# Mutations at the interface between a nanobody and YgiN

The starting design is a nanobody (VHH) modelled against the quinol monooxygenase YgiN, where it lies across a helix and the neighbouring strands.

Target sequence: MPVAVIGQFRLPPERLTEARGAMERVVTATLGEAGCLAYSYAEDVLDPGLIRVSELWESRAHLAAHFAAPHMARWQEERAALGLTGRQVTAYELGAAEAL

Starting nanobody: DVQLVESGGGLVQAGGSLRLSCAASGFTFSRSFMYWGRQAPGKGREWVSGISYSGGPAAYASSVKGRFTISRDNAKNTLYLQMNNLKPEDTALYYCAKKEQTLLPSDYWGQGTQVTVSS

Co-folded model of the target and the binder:
């Protein structure tokens, strides 16, 4: 059962340039994980510092393995140092895909 | 149509080097995440290395880190894999791939180029 993750977190707007390297590293590494179909961080156009999270995984098991990956442990340390707050992420099991 | 054409494989002695190339067409290469995979005889596909669209961050499987370097030339629509200190266990069909970041279609990949490392 494929899984989507939709979420968000905040970084201080004045530290976004500093944070870009760390975010690029975790995204690039995550895209190499087994079962990772999509993984994206995006700045919200109306809310400086709000980062929208979009992910697609082949299964809940693949998503669970992702949380144990070394690059996620590194990201947890980096994001804490950068002042990340307000993290909310939710996983949804997906039905059939339909192009619109 | 997406096309990915690998080249640069061959027979090499253990400890040697090879540079693989992947010529890409049919999509906006400079806005795509690209990666190399490999498949050894009788085994499943193994992810080897991936690189962001800008050519900045790269990631490597633990088995090749420190020996392989992925790079890209967006002006030439070409992905590269520099393979140093090759080992017999690196023997595989190497293919380049385009990450789709969707449920469908799945990733595109080429037919591959054979790398054979003799001991």
């Amino acid at each position: 059962m494929p899984v989507a993750v939709i979420g968000q977190f905040r970084l201080p707007p004045e530290r976004l340039t500093e944070a870009r390297g760390a975010m690029e590293r975790v995204v690039t590494a995550t895209l190499g994980e087994a079962g990772c179909l999509a993984y994206s961080y995006a700045e919200d156009v109306l809310d400086p510092g709000l980062i929208r999270v979009s992910e697609l995984w082949e299964s809940r098991a693949h998503l669970a393995a992702h949380f144990a990956a070394p690059h996620m442990a590194r990201w947890q340390e980096e994001r804490a140092a950068l002042g990340l707050t307000g993290r909310q992420v939710t996983a949804y099991e997906l039905g059939a895909a339909e192009a619109l | 149509d997406v096309q990915l054409v690998e080249s640069g494989g061959g027979l090499v002695q253990a400890g040697g080097s090879l540079r693989l190339s992947c010529a890409a067409s049919g999509f906006t290469f400079s806005r795509s995440f690209m990666y190399w995979g490999r498949q050894a005889p009788g085994k499943g596909r193994e992810w080897v290395s991936g690189i962001s669209y800008s050519g900045g961050p790269a990631a490597y499987a633990s088995s090749v880190k420190g020996r392989f370097t992925i790079s890209r030339d967006n002006a030439k629509n070409t992905l590269y894999l520099q393979m140093n200190n090759l080992k017999p266990e690196d023997t595989a069909l190497y293919y380049c791939a385009k990450k789709e970041q969707t449920l469908l279609p799945s990733d595109y990949w080429g037919q591959g180029t054979q790398v054979t490392v003799s001991s």

Numbering is sequential along each chain and follows no antibody scheme. On the helix, the nanobody's Phe33 (CDR1) meets target Leu31, and framework Trp47 covers target Gly32. In CDR2, Pro57 rests on target Glu24, Arg25 and Thr28, and Ala59 on target Thr28 and Ala29. From CDR3, Lys99 and Gln101 hydrogen-bond to the target backbone between Cys36 and Tyr39, while Leu103 reaches target Pro2 and Ala97.

All structures and binding changes are computed rather than measured, and reflect how a prediction model rates each variant's interface.

## The helix face and the strand edge

Round 1 makes Pro57Ala in CDR2, where the proline lies against target Glu24, Arg25 and Thr28. Predicted affinity rises, and the variant becomes the current lead. Alanine touches the same residues, so its smaller size or freer backbone may let the loop settle better on the helix.

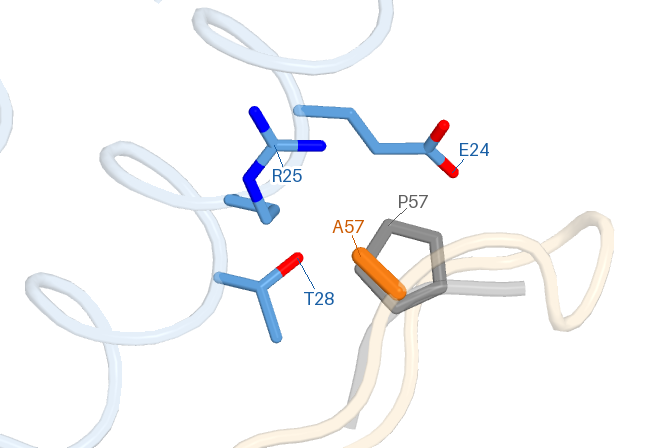
Pro57Ala beside target Glu24, Arg25 and Thr28, with the old side chain in gray, the new one in orange and target residues in blue. These views use one predicted model apiece and draw its polar contacts as dashes; the text goes by what most predictions agree on, which may be fewer bonds.

In round 2, Gln101Tyr replaces a CDR3 side chain that contacts target Leu31 and Ala38 and hydrogen-bonds to the backbone of target Tyr39. The variant is predicted to bind more weakly and is dropped. Tyrosine only grazes Leu31 and Tyr39, and the bond is gone, suggesting that a rigid ring fits poorly where the slender amide sits.

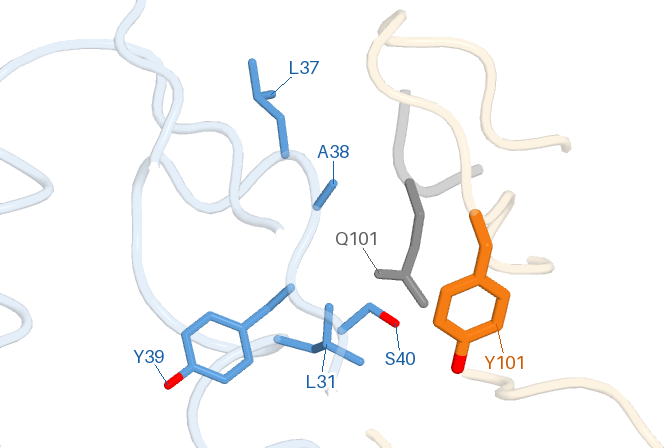
Gln101Tyr with target Leu31, Leu37, Ala38 and Tyr39.

Round 3 tests Ala57Thr, at the alanine facing target Glu24, Arg25 and Thr28. Predicted affinity falls, so alanine stays. The model cannot place this variant reliably, which leaves crowding by the branched side chain as only a guess.

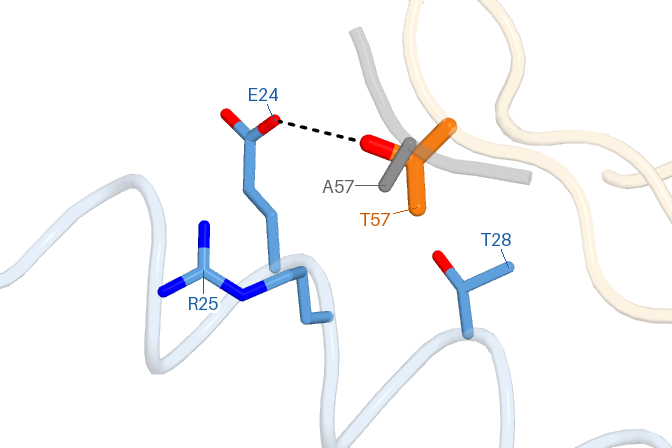
Ala57Thr with target Glu24, Arg25 and Thr28.

## The rim and the contacts around the helix

Round 4 introduces Ser106Pro at a CDR3 position with no consistent target contact. Predicted affinity is essentially unchanged, and the lead keeps serine. Proline likewise makes no lasting contact.

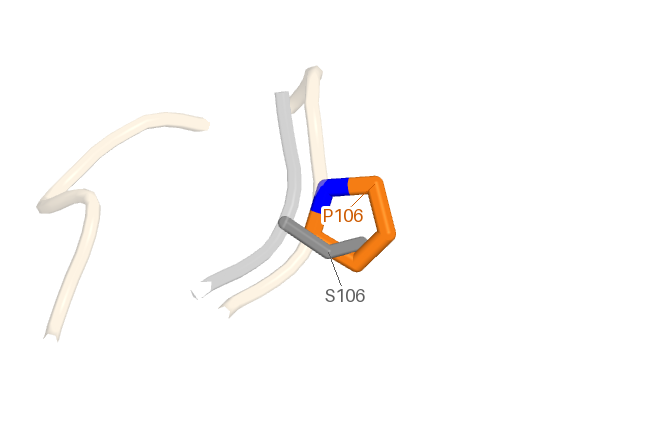
Ser106Pro, with no target residue near enough to draw.

Round 5 combines Phe33Tyr, Tyr53Ala and Thr102Ser. Phe33 lies on target Thr28 and Leu31, Tyr53 in CDR2 has no regular partner, and Thr102 in CDR3 brushes target Leu37, Ala38 and Leu56. The triple mutant is predicted to bind more tightly, and all three mutations carry forward. Tyr33 keeps the ring's contacts and adds a hydrogen bond to the Thr28 backbone, while the nanobody's Lys99 gains one to the Leu31 backbone. Contacts at positions 53 and 102 are unchanged. The new hydroxyl is a plausible contributor, but this round cannot apportion the credit.

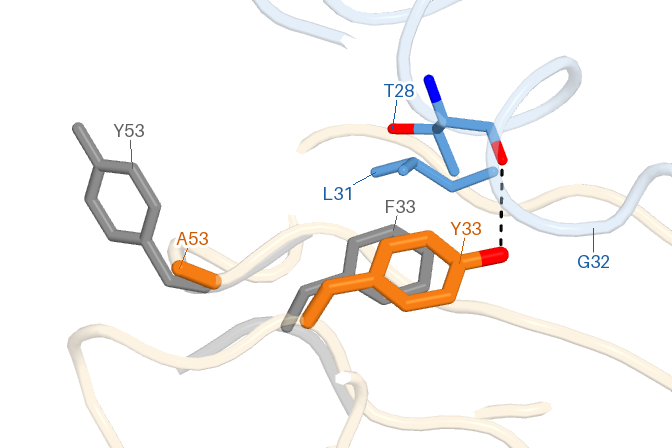
Phe33Tyr and Tyr53Ala with target Thr28, Leu31 and Gly32.

Round 6 makes Gln101Trp, again replacing the glutamine that touches target Leu31 and Ala38 and bonds to the Tyr39 backbone. Predicted affinity falls sharply, and the lead stands. Tryptophan retains only the Ala38 contact, and the nanobody's Tyr33 loses its bond to target Thr28. Both aromatic replacements thus point to a site that needs a narrow, polar side chain.

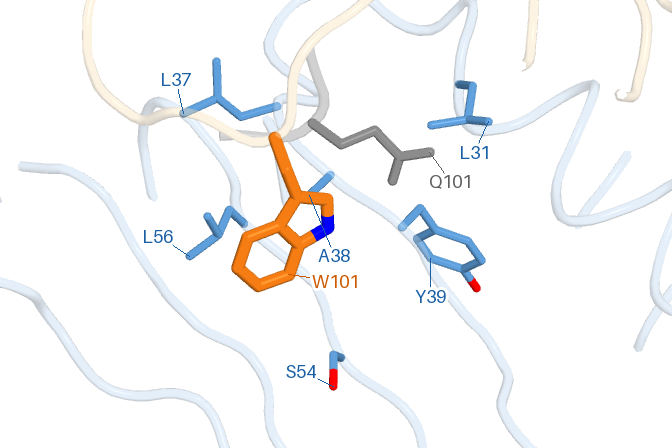
Gln101Trp with target Leu31, Leu37, Ala38, Tyr39 and Leu56.

In round 7, Ser52Glu alters a CDR2 serine that sits against target Glu24 and hydrogen-bonds to it. The variant is predicted to bind far more weakly and is discarded. Two negative charges now lie close together, and their repulsion probably disturbs the wider interface. The nanobody's Ser54 loses its bond to Glu24, Lys99 its bond to target Leu31, and Leu103 its contact with target Pro2.

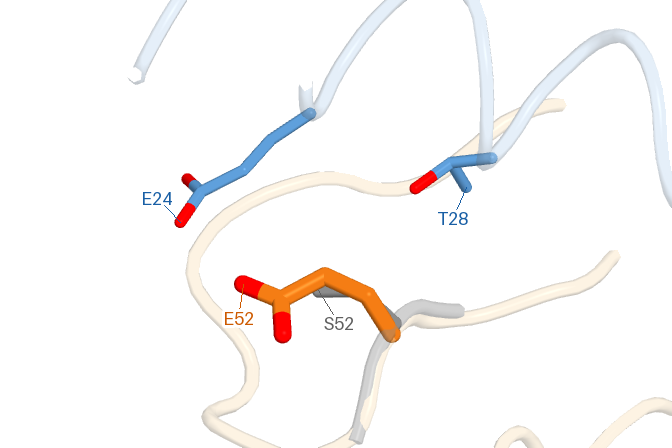
Ser52Glu with target Glu24 and Thr28.

Round 8 applies Ser106Pro to the current lead, in which the serine still has no stable target contact. Predicted affinity rises, and proline is adopted. It does not engage the target itself, although the nanobody's Lys99 now leans on target Leu31. Proline may stiffen CDR3 in a way that helps only alongside the round 5 mutations, since it was neutral without them.

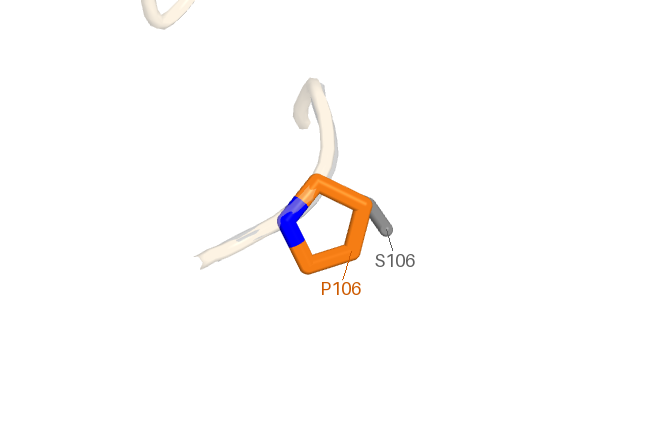
Ser106Pro in CDR3, with no target residue within drawing range.

Round 9 tries Ala58Tyr, at a CDR2 residue that only skims target Thr28. Weaker binding is predicted, so alanine remains. Tyrosine touches Thr28 just as lightly, and the nanobody's Leu103 gains a contact with target Leu37. These contacts do not explain the loss.

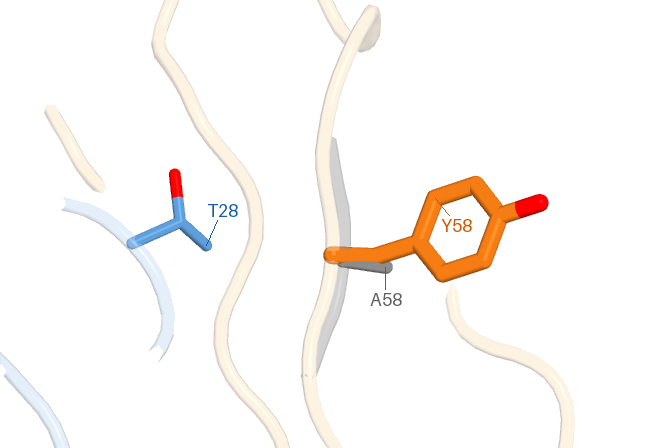
Ala58Tyr beside target Thr28.

## CDR3 and its neighbouring loops

In round 10, Lys99Ile replaces the lysine that hydrogen-bonds to the backbone of target Leu31 and Cys36 and lies against Leu31 and Leu37. Predicted affinity falls steeply, and lysine is retained. Isoleucine keeps only its packing against Leu31. The nanobody's Gln101 loses its Leu31 contact and its backbone bond to Leu37, though Leu104 gains a contact with target Ala97. The likely cause is that a short, branched hydrocarbon has neither lysine's reach nor its amine for bonding to backbone carbonyls.

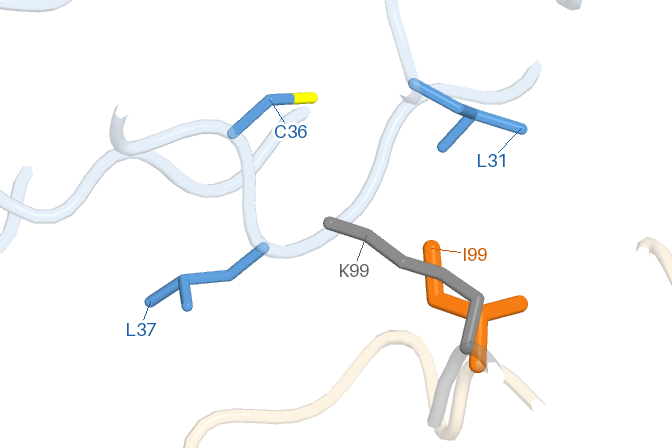
Lys99Ile with target Leu31, Cys36 and Leu37.

Round 11 joins Ala57Ser with two reversions, Ser102Thr and Pro106Ser. Ala57 rests on target Glu24, Arg25 and Thr28, Ser102 lightly touches target Leu37, Ala38 and Leu56, and Pro106 has no steady partner. The combination is predicted to bind much more weakly, and none of it is kept. Ser57 hydrogen-bonds to Thr28 but leaves Arg25, while contacts at the other two positions stay the same. Poorer packing on the helix and removal of the proline that helped in round 8 may both contribute.

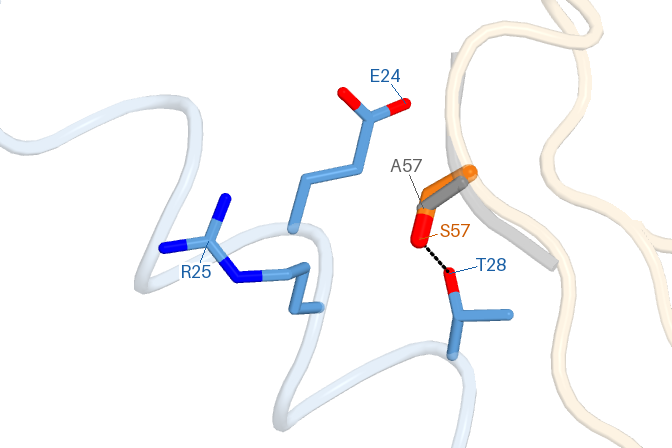
Ala57Ser with target Glu24, Arg25 and Thr28.

Round 12 makes Pro105Arg, at another CDR3 residue without a persistent target contact. Predicted affinity rises, giving a new lead. Arginine finds no regular partner either, but its neighbour Leu103 now meets target Leu37, and Leu104 meets target Ala97 and Ala99. The backbone bond between the nanobody's Gln101 and target Leu37 is lost. Removing this proline may let the loop trade that bond for broader hydrophobic packing.

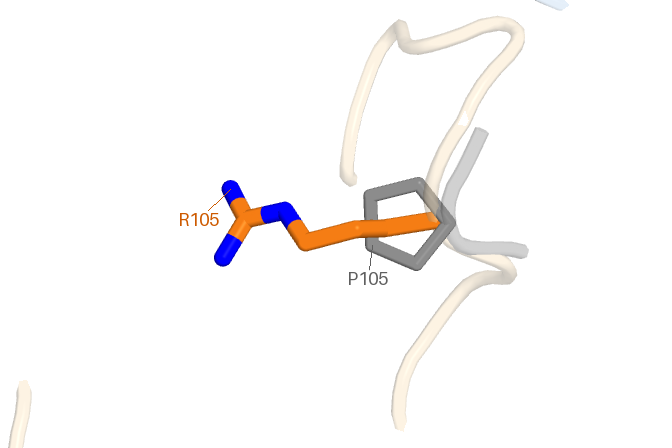
Pro105Arg, with no target residue close enough to show.

## Packing on the helix and the hydrophobic patch

In round 13, Tyr33Leu removes the CDR1 ring that covers target Thr28 and Leu31 and bonds to the Thr28 backbone. The fall in predicted affinity is large, and tyrosine stays. Leucine touches both residues but cannot form the bond, and the nanobody's Lys99 loses contact with target Leu37. The flat ring and its hydroxyl may both matter.

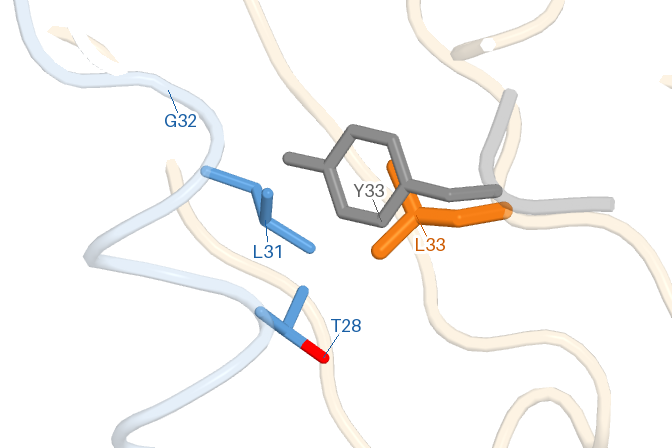
Tyr33Leu with target Thr28, Leu31 and Gly32.

Round 14 repeats Ala57Thr on the current lead, whose alanine still contacts target Glu24, Arg25 and Thr28. The variant is predicted to bind more weakly and is set aside. Threonine keeps those contacts and hydrogen-bonds to Glu24, but the nanobody's Ser52 and Ser54 both lose their bonds to that glutamate. The added bond appears to displace a better arrangement.

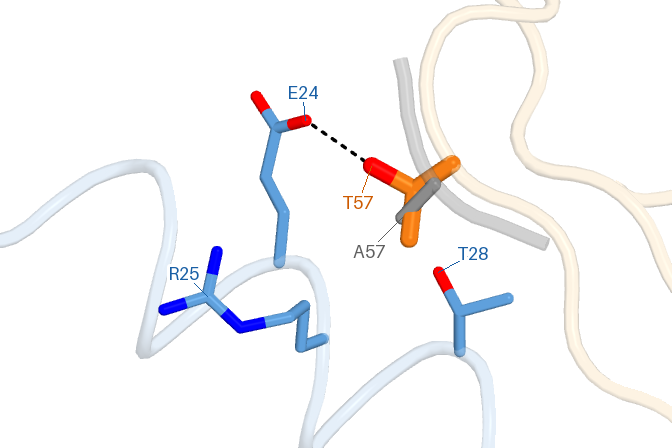
Ala57Thr beside target Glu24, Arg25 and Thr28.

Round 15 introduces Ala58Gly where alanine makes glancing contact with target Thr28. Predicted affinity holds about level, and the lead is unchanged. Glycine grazes Thr28 too, suggesting that the methyl group adds little.

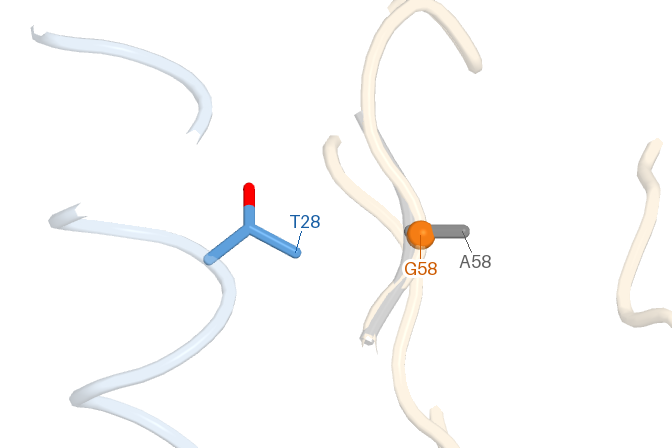
Ala58Gly beside target Thr28.

Round 16 tests Leu103Met, at the CDR3 leucine nestled among target Pro2, Leu37, Leu56 and Ala97. Predicted binding is much the same, so leucine is kept. Methionine exchanges Leu37 for target Leu94, and the nanobody's Lys99 also loses its Leu37 contact. This nonpolar patch seems to accept either side chain.

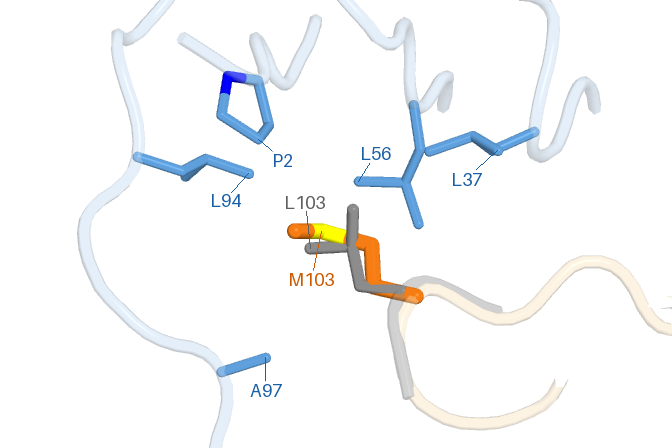
Leu103Met with target Pro2, Leu37, Leu56, Leu94 and Ala97.

## The interface as a whole

The best design is the round 12 lead, carrying Phe33Tyr, Tyr53Ala, Pro57Ala, Thr102Ser, Pro105Arg and Ser106Pro. It is predicted to bind far more tightly than the start, and its interface is modelled with confidence.

Its sequence: DVQLVESGGGLVQAGGSLRLSCAASGFTFSRSYMYWGRQAPGKGREWVSGISASGGAAAYASSVKGRFTISRDNAKNTLYLQMNNLKPEDTALYYCAKKEQSLLRPDYWGQGTQVTVSS

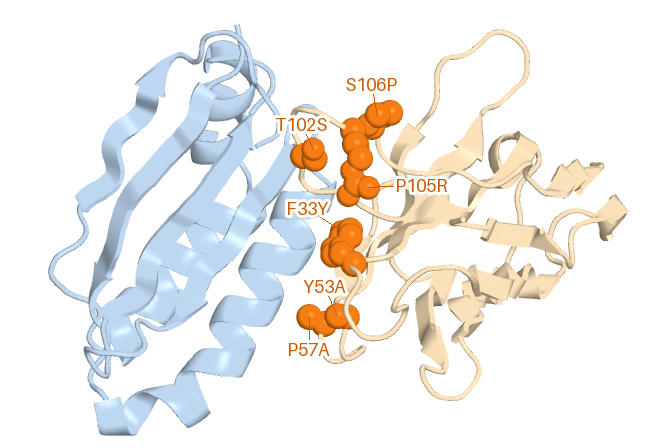
The whole complex, with YgiN in pale blue, the nanobody in pale orange and side chains that differ from the start as orange spheres.

The predictions favor a binder that hydrogen-bonds to YgiN's exposed backbone: Tyr33 to target Thr28, Lys99 to target Leu31 and Cys36, and Gln101 to target Tyr39. Along the helix, where Trp47 covers target Gly32, they favor small CDR2 residues, with Ser52 and Ser54 bonding to target Glu24 and alanine at position 57. Hydrophobic CDR3 residues cover the adjoining patch, with leucine or methionine at 103 and Leu104 on target Ala97 and Ala99. Arg105 and Pro106 are also preferred in this setting, probably for the loop shape they allow.

The changes to avoid, by the same predictions, are a negative charge beside target Glu24, aromatic bulk at binder positions 58 or 101, proline or threonine at 57, and aliphatic replacements that remove the hydrogen bonds of Tyr33 or Lys99.